# A minibinder for the copper chaperone PCu(A)C

The target is PCu(A)C, a copper chaperone from Rheinheimera; the sequence shown may represent one domain of the protein.

Target sequence: MRRFIFITAFVASFQSMATDIEIINATVRQPLPERTVSAGYFSIINTSSQAANLVAASSPWFEKVELHQHSYVDGMMRMEHVDGIVVAPNQTVHLQPGGLHLMLFTPKQPLQLDQRVPIELVFENGQKISVAAVVTKIPKQ

The binding site spans several strands and their adjoining loops, mixing methionines and other nonpolar side chains with histidines and arginines. The 69-residue binder meets it mainly through its third and fourth helices.

Starting binder: DFEEAIEEIAEELVEALKDQSDATKEEMVEFLRNNQGYVKALVELKEKGEKEAYDYMWLFALEKFLAQQ

A model of the two together, with the target as the first chain:
Amino acid sequence: MRRFIFITAFVASFQSMATDIEIINATVRQPLPERTVSAGYFSIINTSSQAANLVAASSPWFEKVELHQHSYVDGMMRMEHVDGIVVAPNQTVHLQPGGLHLMLFTPKQPLQLDQRVPIELVFENGQKISVAAVVTKIPKQ
Amino acid sequence: DFEEAIEEIAEELVEALKDQSDATKEEMVEFLRNNQGYVKALVELKEKGEKEAYDYMWLFALEKFLAQQ
């Protein structure tokens, strides 16, 4: 009689990784009139001894979400799609204006200030973390 | 010319903010002169027809301007 490898052990491994990543200060900018692109920001705290790699983001309120970074090259701001954001053991990575950010495309509904946008973050190891990002204005004087 | 681009972008950004800020075109021109990396990016993206990237960079430029008020 052949023995089958049980998949159950693989699932248990994913559950133990879920407690070592925390997402804080999640925000999404309210899109300006006639504009269908917005930005998302948060901090990723990795309290584990292993690197984490954020590889995808999505929201049911947007048609598409991408990971992007700014760089300053030869006196010009550039934006580049990134395949992942690595968070080293015991490190924090900030997504913030002028750096790493979410680019959120085509809201499926109007966004009101202080609404909480559901965002799902997917890590390379298969871990998924859901956050509620607060809709904010661009800061004004 | 680059100065013309600054003037055009400043007019667009001031118009976008008119309901939210008392910012003048002159204040926006000064900001763009001090932040020419955004101007260069916006010009390149517009010339390439990259509308989504242009709109995002535009949003980012507004954020930086308002944060410096």

All structures and binding outcomes here are computational estimates, and none has been measured. Each trial edits the baseline, the best design so far.

## Trial 1

If the binder undergoes Y56->M, its complex with the target is predicted to form more readily. On helix 4, tyrosine hydrogen-bonds to target H70 and H101. Methionine gives up those bonds, keeps contact with target V37, A39, M79, H101 and M103, and adds S38. A flexible nonpolar chain may fit this patch better than a rigid ring. The edit is kept.

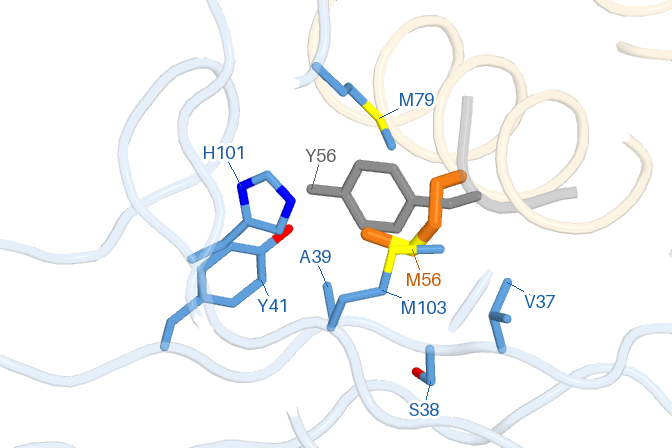
Y56->M, with the old side chain gray, the new one orange, and target residues including V37, M79 and M103 blue. The close-ups each come from a single predicted structure, whose polar contacts are dashed; the description keeps to bonds found in a majority of the models.

## Trial 2

A16->L, K51->L and E63->L are expected to render the binder far less potent at binding than the baseline. Leucine cannot reproduce the salt bridge to target R29 or the hydrogen bond to target Y41 that E63 makes from helix 4. That loss is a plausible cause, but no reliable model of the complex emerges to show the new contacts.

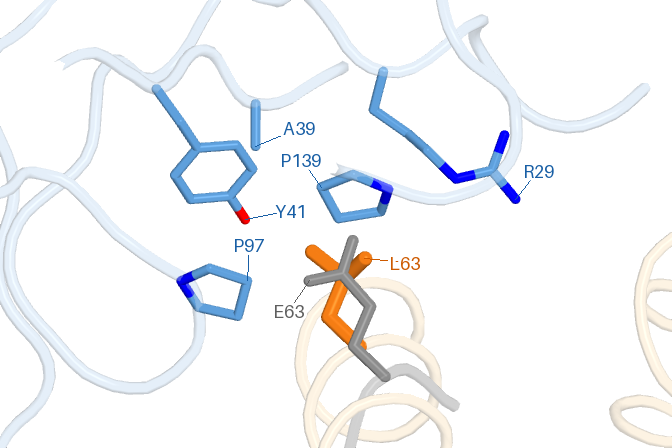
E63->L, shown with target R29, Y41 and P97.

## Trial 3

Once L17->I, E52->L and M56->L are made, the predicted interaction is roughly preserved. On helix 4, L52 keeps target F105 but loses V37, while L56 covers a smaller patch of target V37, M79 and M103. Binder position 17 stays outside the interface. Leucine seems an acceptable nonpolar substitute at 56 in this combination, but the baseline stands.

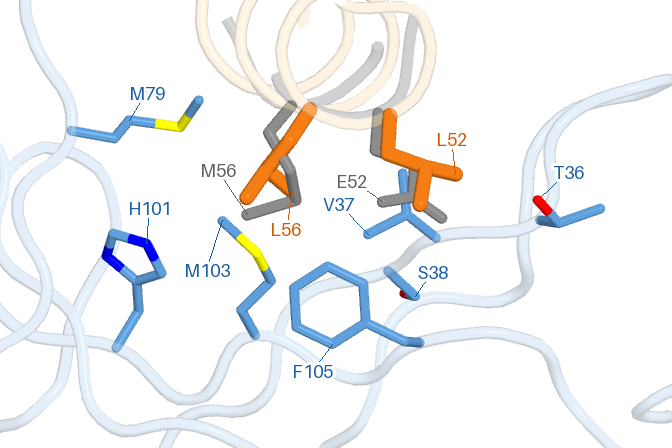
M56->L and E52->L beside target V37, M79, M103 and F105.

## Trial 4

With A16->Y, D19->S and E63->Y, the complex is predicted to form less readily. Y16 on helix 1 reaches target L32 and P33, and loop residue S19 makes no lasting contact. Y63 still lies against target R29 but cannot form a salt bridge, a loss the added packing may fail to repay.

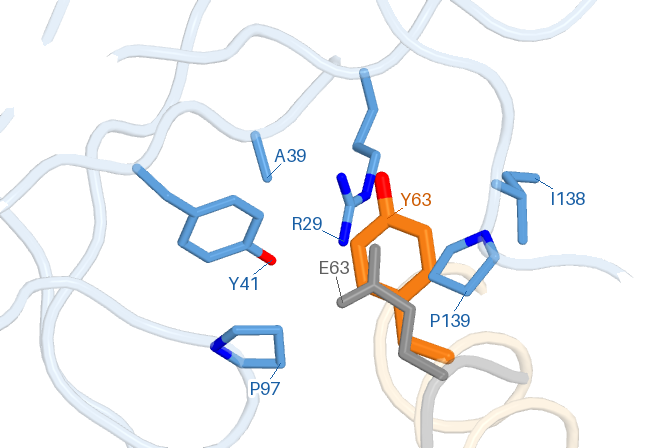
E63->Y among target R29, Y41, I138 and P139.

## Trial 5

E47->K, A53->F and F60->M are expected to make the binder more potent at binding. On helix 4, F53 extends onto target H68, M79 and M103, a surface alanine scarcely reaches. M60 keeps target H70 but releases M79 and H101, and K47 has no steady partner. Better coverage of the methionines may explain the gain, though this trial cannot separate the edits. All three enter the baseline.

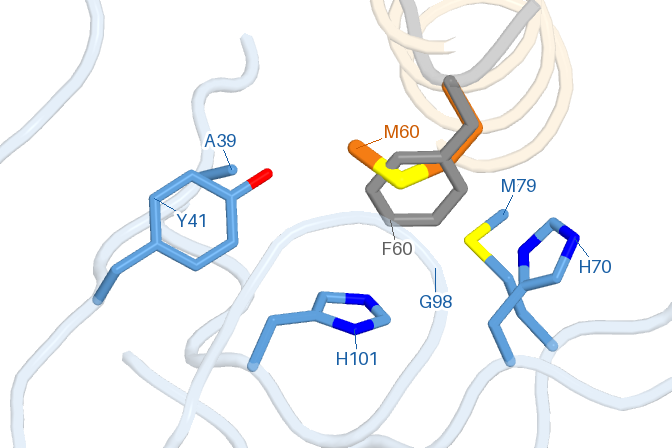
F60->M near target H70, M79 and H101.

## Trial 6

Once G37->V, L59->H and M60->Y are made, the modelled interaction is severely undermined. V37 on helix 3 keeps the backbone hydrogen bond to target M77 but adds bulk against Y72, G75 and M76. On helix 4, H59 puts a polar ring beside target I138, and Y60 reaches target G98. Either crowding or misplaced polarity could be responsible.

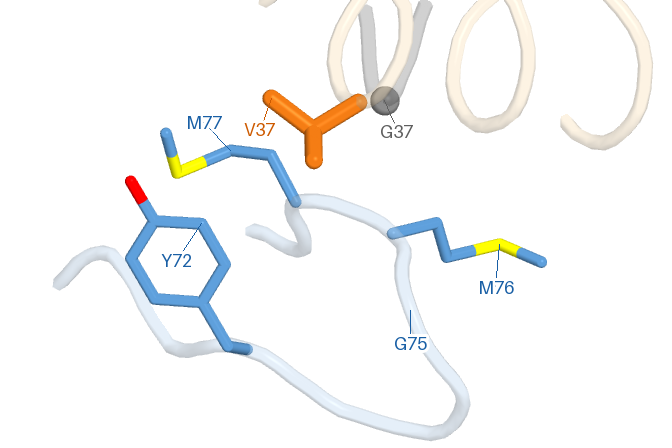
G37->V beside target Y72, G75, M76 and M77.

## Trial 7

If the binder undergoes Q20->V, M56->Y and M57->W, the complex is predicted to form far less readily. Loop residue 20 loses its hydrogen bonds to target I138 and K140. Y56 bonds to target H68 and H101, but W57 loses methionine's contacts with target H70 and M77. Helix 3 also loses its backbone bond to target M77 and some nearby packing, suggesting that the larger rings displace it.

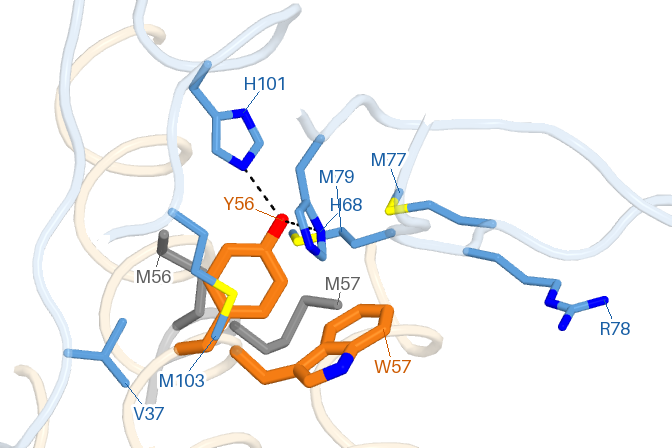
M56->Y and M57->W with target H68, M77, M79 and H101.

## Trial 8

Y38->F, A41->R and E44->D, all on helix 3, are expected to leave the binder much less potent at binding. F38 and R41 still meet target M77, while the shorter D44 no longer reaches target M76. Lost packing and a bulky charge beside methionine may both contribute, although these modest changes do not fully explain so large a drop.

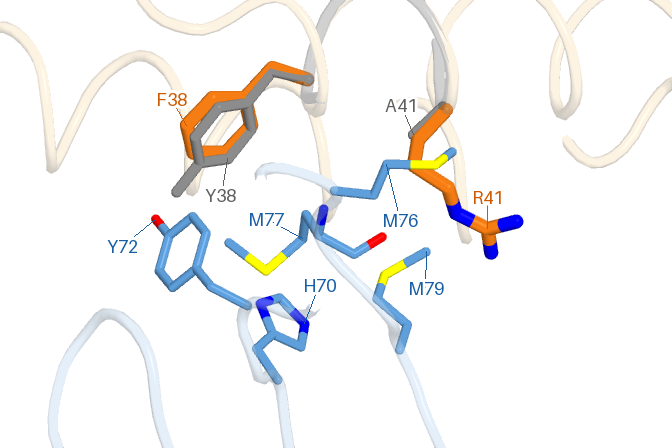
A41->R and Y38->F near target M76 and M77.

## Trial 9

Once M60->F is made, the predicted interaction remains about as strong as in the baseline. Phenylalanine keeps target H70 and regains M79 and H101, yet the broader contact brings no clear advantage. Either nonpolar side chain serves in this setting, and the baseline retains M60.

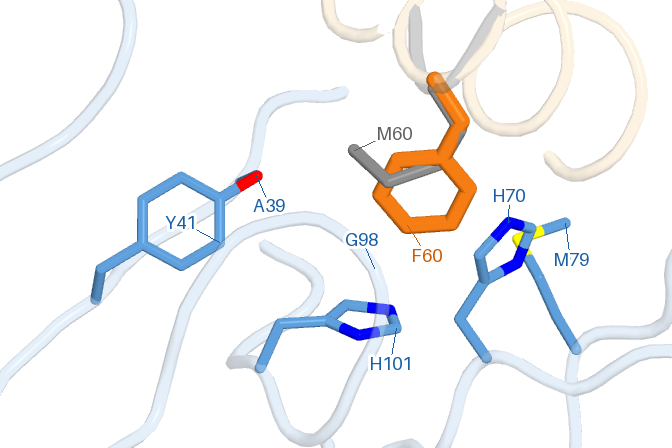
M60->F against target H70, M79 and H101.

## Trial 10

With G37->L, Y38->V and E52->F, the complex is predicted to form far less readily. L37 touches target Y72 and loses the backbone hydrogen bond to M77. V38 still meets target M77, and F52 trades target V37 for T36 while keeping F105. Bulk at binder position 37 may again hinder the close approach of the two backbones.

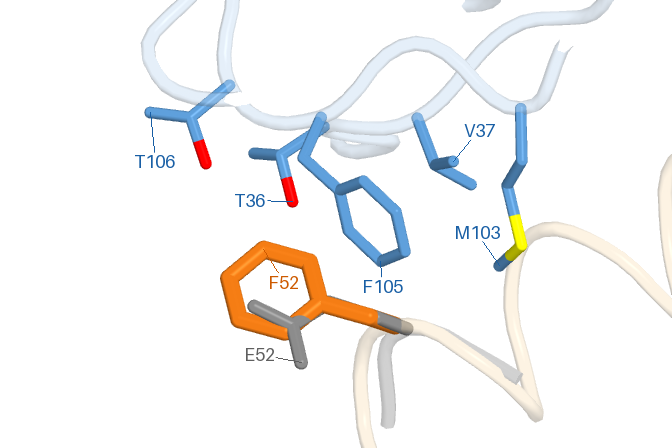
E52->F beside target T36, V37 and F105.

## Trial 11

G37->P, E63->H and Q69->L are expected to render the binder far less potent at binding. P37 presses against target Y72, G75, M76 and M77, though its backbone bond survives. H63 replaces the salt bridge to target R29 with a hydrogen bond, probably a poorer match for arginine. Terminal residue 69 only grazes target Q141 in either form, and binder L66 loses its backbone bond to that residue.

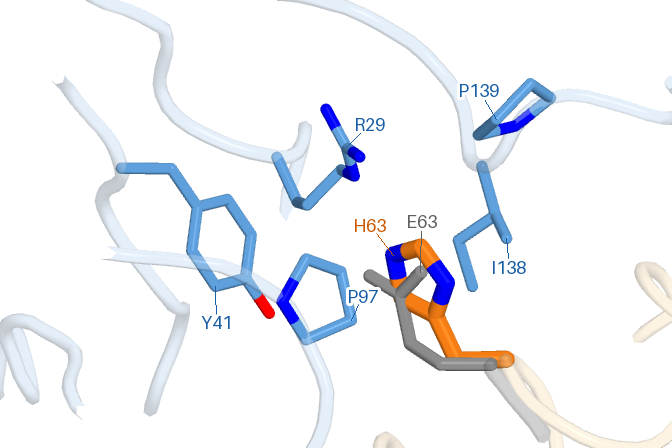
E63->H near target R29, P97 and I138.

## Trial 12

Once E12->H, L62->I and E63->R are made, the computed interaction is greatly weakened. In the baseline, E12 on helix 1 skims target R35, L62 rests on target I138, and E63 pairs with target R29. The variant cannot be placed reliably, so repulsion between R63 and the target's R29 is only a chemical inference.

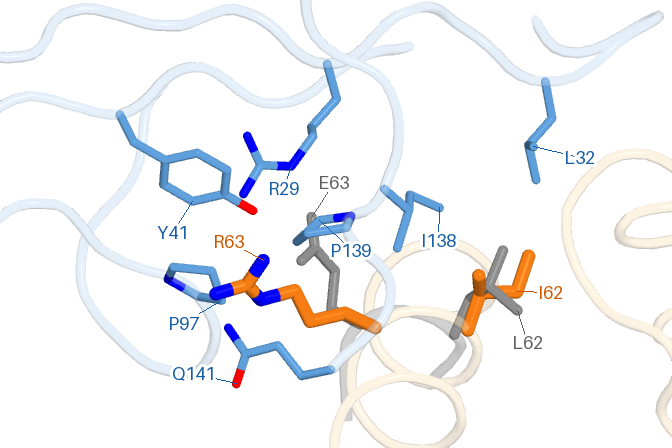
E63->R and L62->I, shown with target R29, L32 and I138.

## Trial 13

If the binder undergoes E44->Q, L59->F and A67->Q, the complex is predicted to form less readily. Q44 keeps target M76, and F59 spreads onto target R29, L32 and A39, retaining I138 but losing S38. Q67 settles against target Q141, while binder L66 loses its backbone bond there. The extra bulk may shift the end of helix 4.

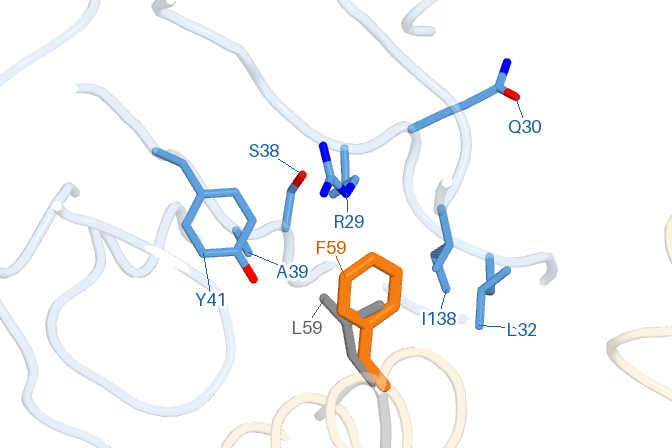
L59->F among target R29, L32, A39 and I138.

## Trial 14

Q20->F, Y54->E and E63->D are expected to make the binder less potent at binding. F20 exchanges hydrogen bonds to target I138 and K140 for contact with K137, and binder position 54 stays peripheral. D63 preserves the salt bridge to target R29 but trades P97 and I138 for P139. Keeping the charge may not offset the shorter reach and lost loop bonds.

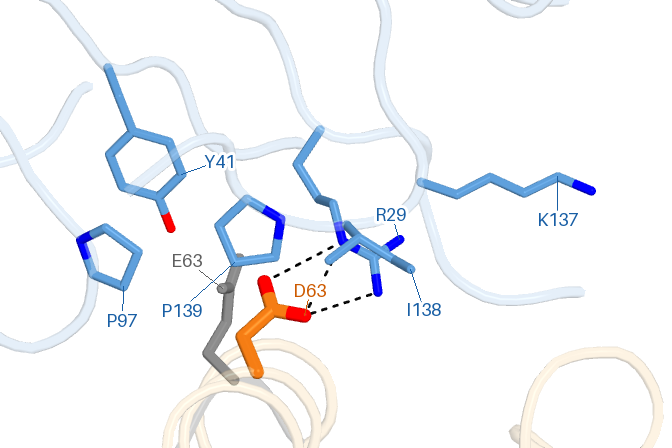
E63->D with target R29, P97, I138 and P139.

## Trial 15

Once E44->D, E52->K and E63->M are made, the predicted interaction is sharply undermined. D44 keeps target M76 this time, while K52 loses target V37. M63 touches target R29 without pairing with its charge. Removing two negative charges and adding a positive one probably suits this arginine-bearing site poorly.

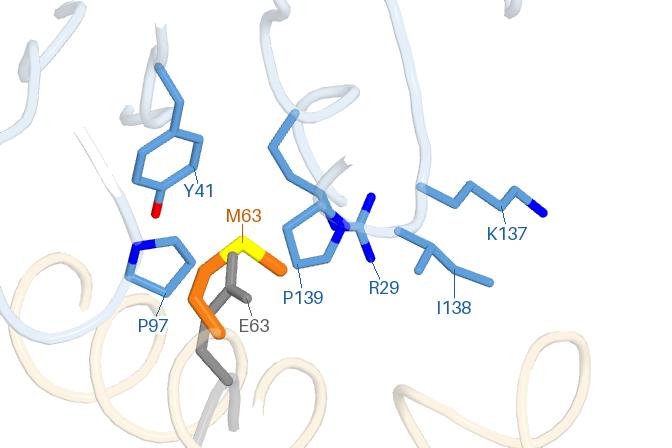
E63->M beside target R29, Y41 and P97.

## Trial 16

With G37->S, E52->V and E63->T, the complex is predicted to form much less readily. Even the small S37 meets target Y72 and M76, though the backbone bond holds. V52 loses target V37, and T63 loses target R29 and I138. The hydrogen bonds from binder Q20 and L66 to the target's tail also disappear, suggesting a disturbance beyond the edited positions.

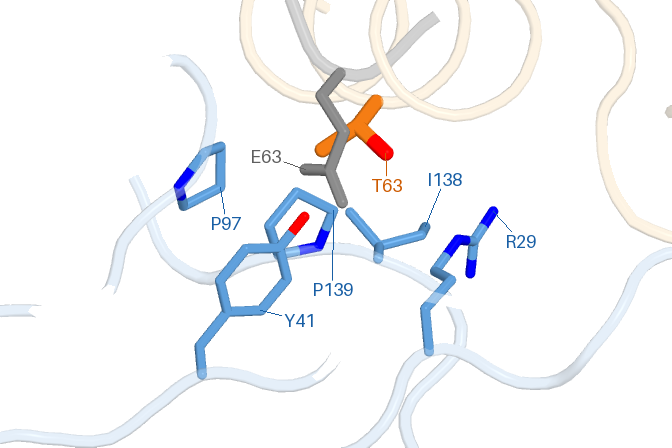
E63->T near target R29, P97 and I138.

## Trial 17

F53->A is expected to render the binder far less potent at binding. Where the ring covers target H68, M79 and M103, alanine only brushes M79. This single edit shows that the baseline depends on F53, probably because it buries nonpolar surface.

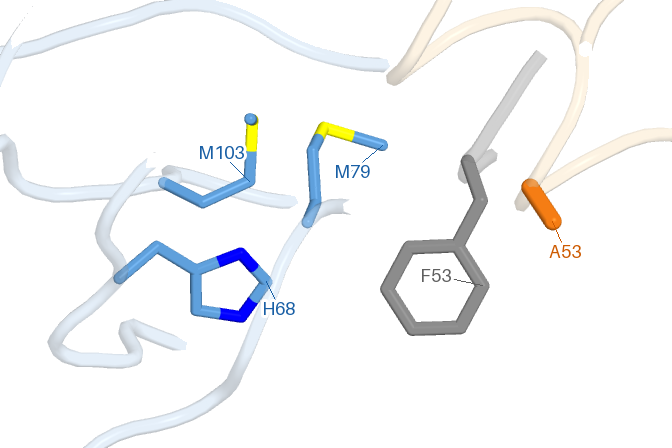
F53->A with target H68, M79 and M103.

## Trial 18

Once F53->A, W58->L and M60->F are made, the predicted interaction is strengthened. A53 again gives up packing, but F60 now reaches target M79 and H101, perhaps compensating. L58 largely withdraws from target L32 and R35, while neighboring binder L59 gains target L32. Alone, F53->A is harmful and M60->F neutral, so the gain may come from W58->L or from the edits acting together. All three are carried forward.

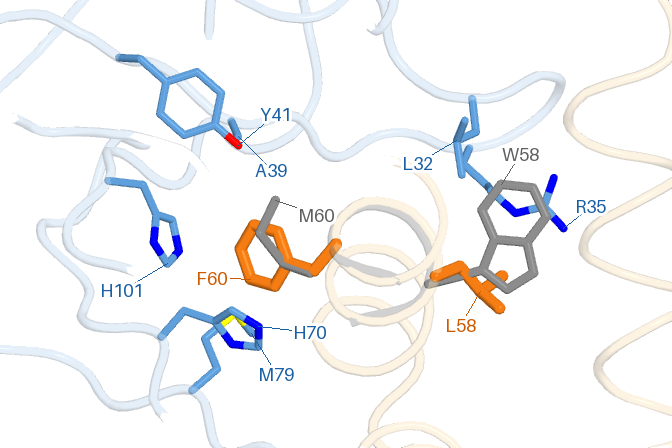
M60->F and W58->L with target L32, R35, H70, M79 and H101.

## Trial 19

If the binder undergoes E52->L, D55->N and F60->W, the complex is predicted to form far less readily. N55 replaces a salt bridge to target R35 with neutral hydrogen bonds, L52 loses target V37, and W60 keeps phenylalanine's partners. Since E52->L is tolerated in trial 3, the lost charge pair and the larger ring are the likelier causes, though neither is isolated.

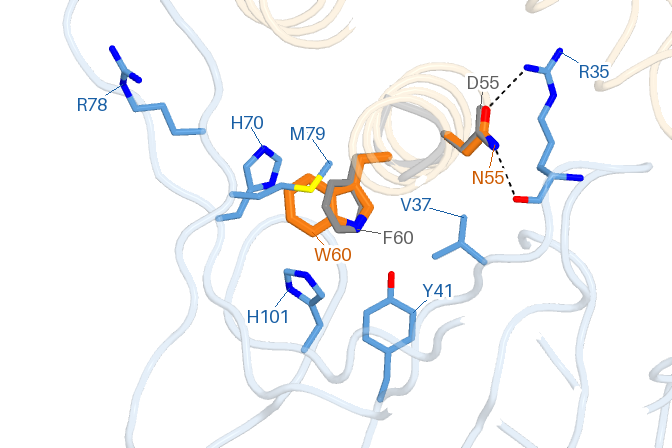
F60->W and D55->N near target R35, H70, M79 and H101.

## The resulting design

The best design is that of trial 18, predicted to bind far better than the start. Its net edits are E47->K, Y56->M and W58->L.

Final binder: DFEEAIEEIAEELVEALKDQSDATKEEMVEFLRNNQGYVKALVELKKKGEKEAYDMMLLFALEKFLAQQ

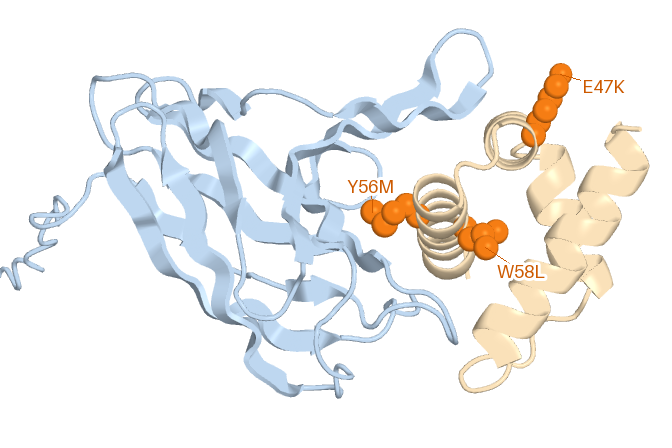
The final complex, with the target pale blue, the binder pale orange, and side chains that differ from the start as orange spheres.

## What the target asks of a binder

The predictions favor a nonpolar face on helix 4. Binder position 56 prefers methionine to tyrosine, while M57 and F60 cover the area around target H70 and M79. Phenylalanine at either 53 or 60 seems needed near target M79, and pairing A53 with M60 fares badly. Binder leucines 59, 62 and 66 gather around target I138, and position 58 needs no large ring.

Two acidic side chains complete this face: E63 pairs with target R29, and D55 with target R35. On helix 3, the predictions favor glycine at 37, bonded to the backbone of target M77, with Y38, K40, A41 and E44 covering target M76 and M77. Binder Q20 holds the target's tail through hydrogen bonds.

Every variant that replaces binder Q20, G37, D55 or E63 is predicted to bind less well, though always alongside other edits. The changes to avoid therefore appear to be any side chain at 37, loss of either charge pair, and added bulk that costs hydrogen bonds to the target's backbone.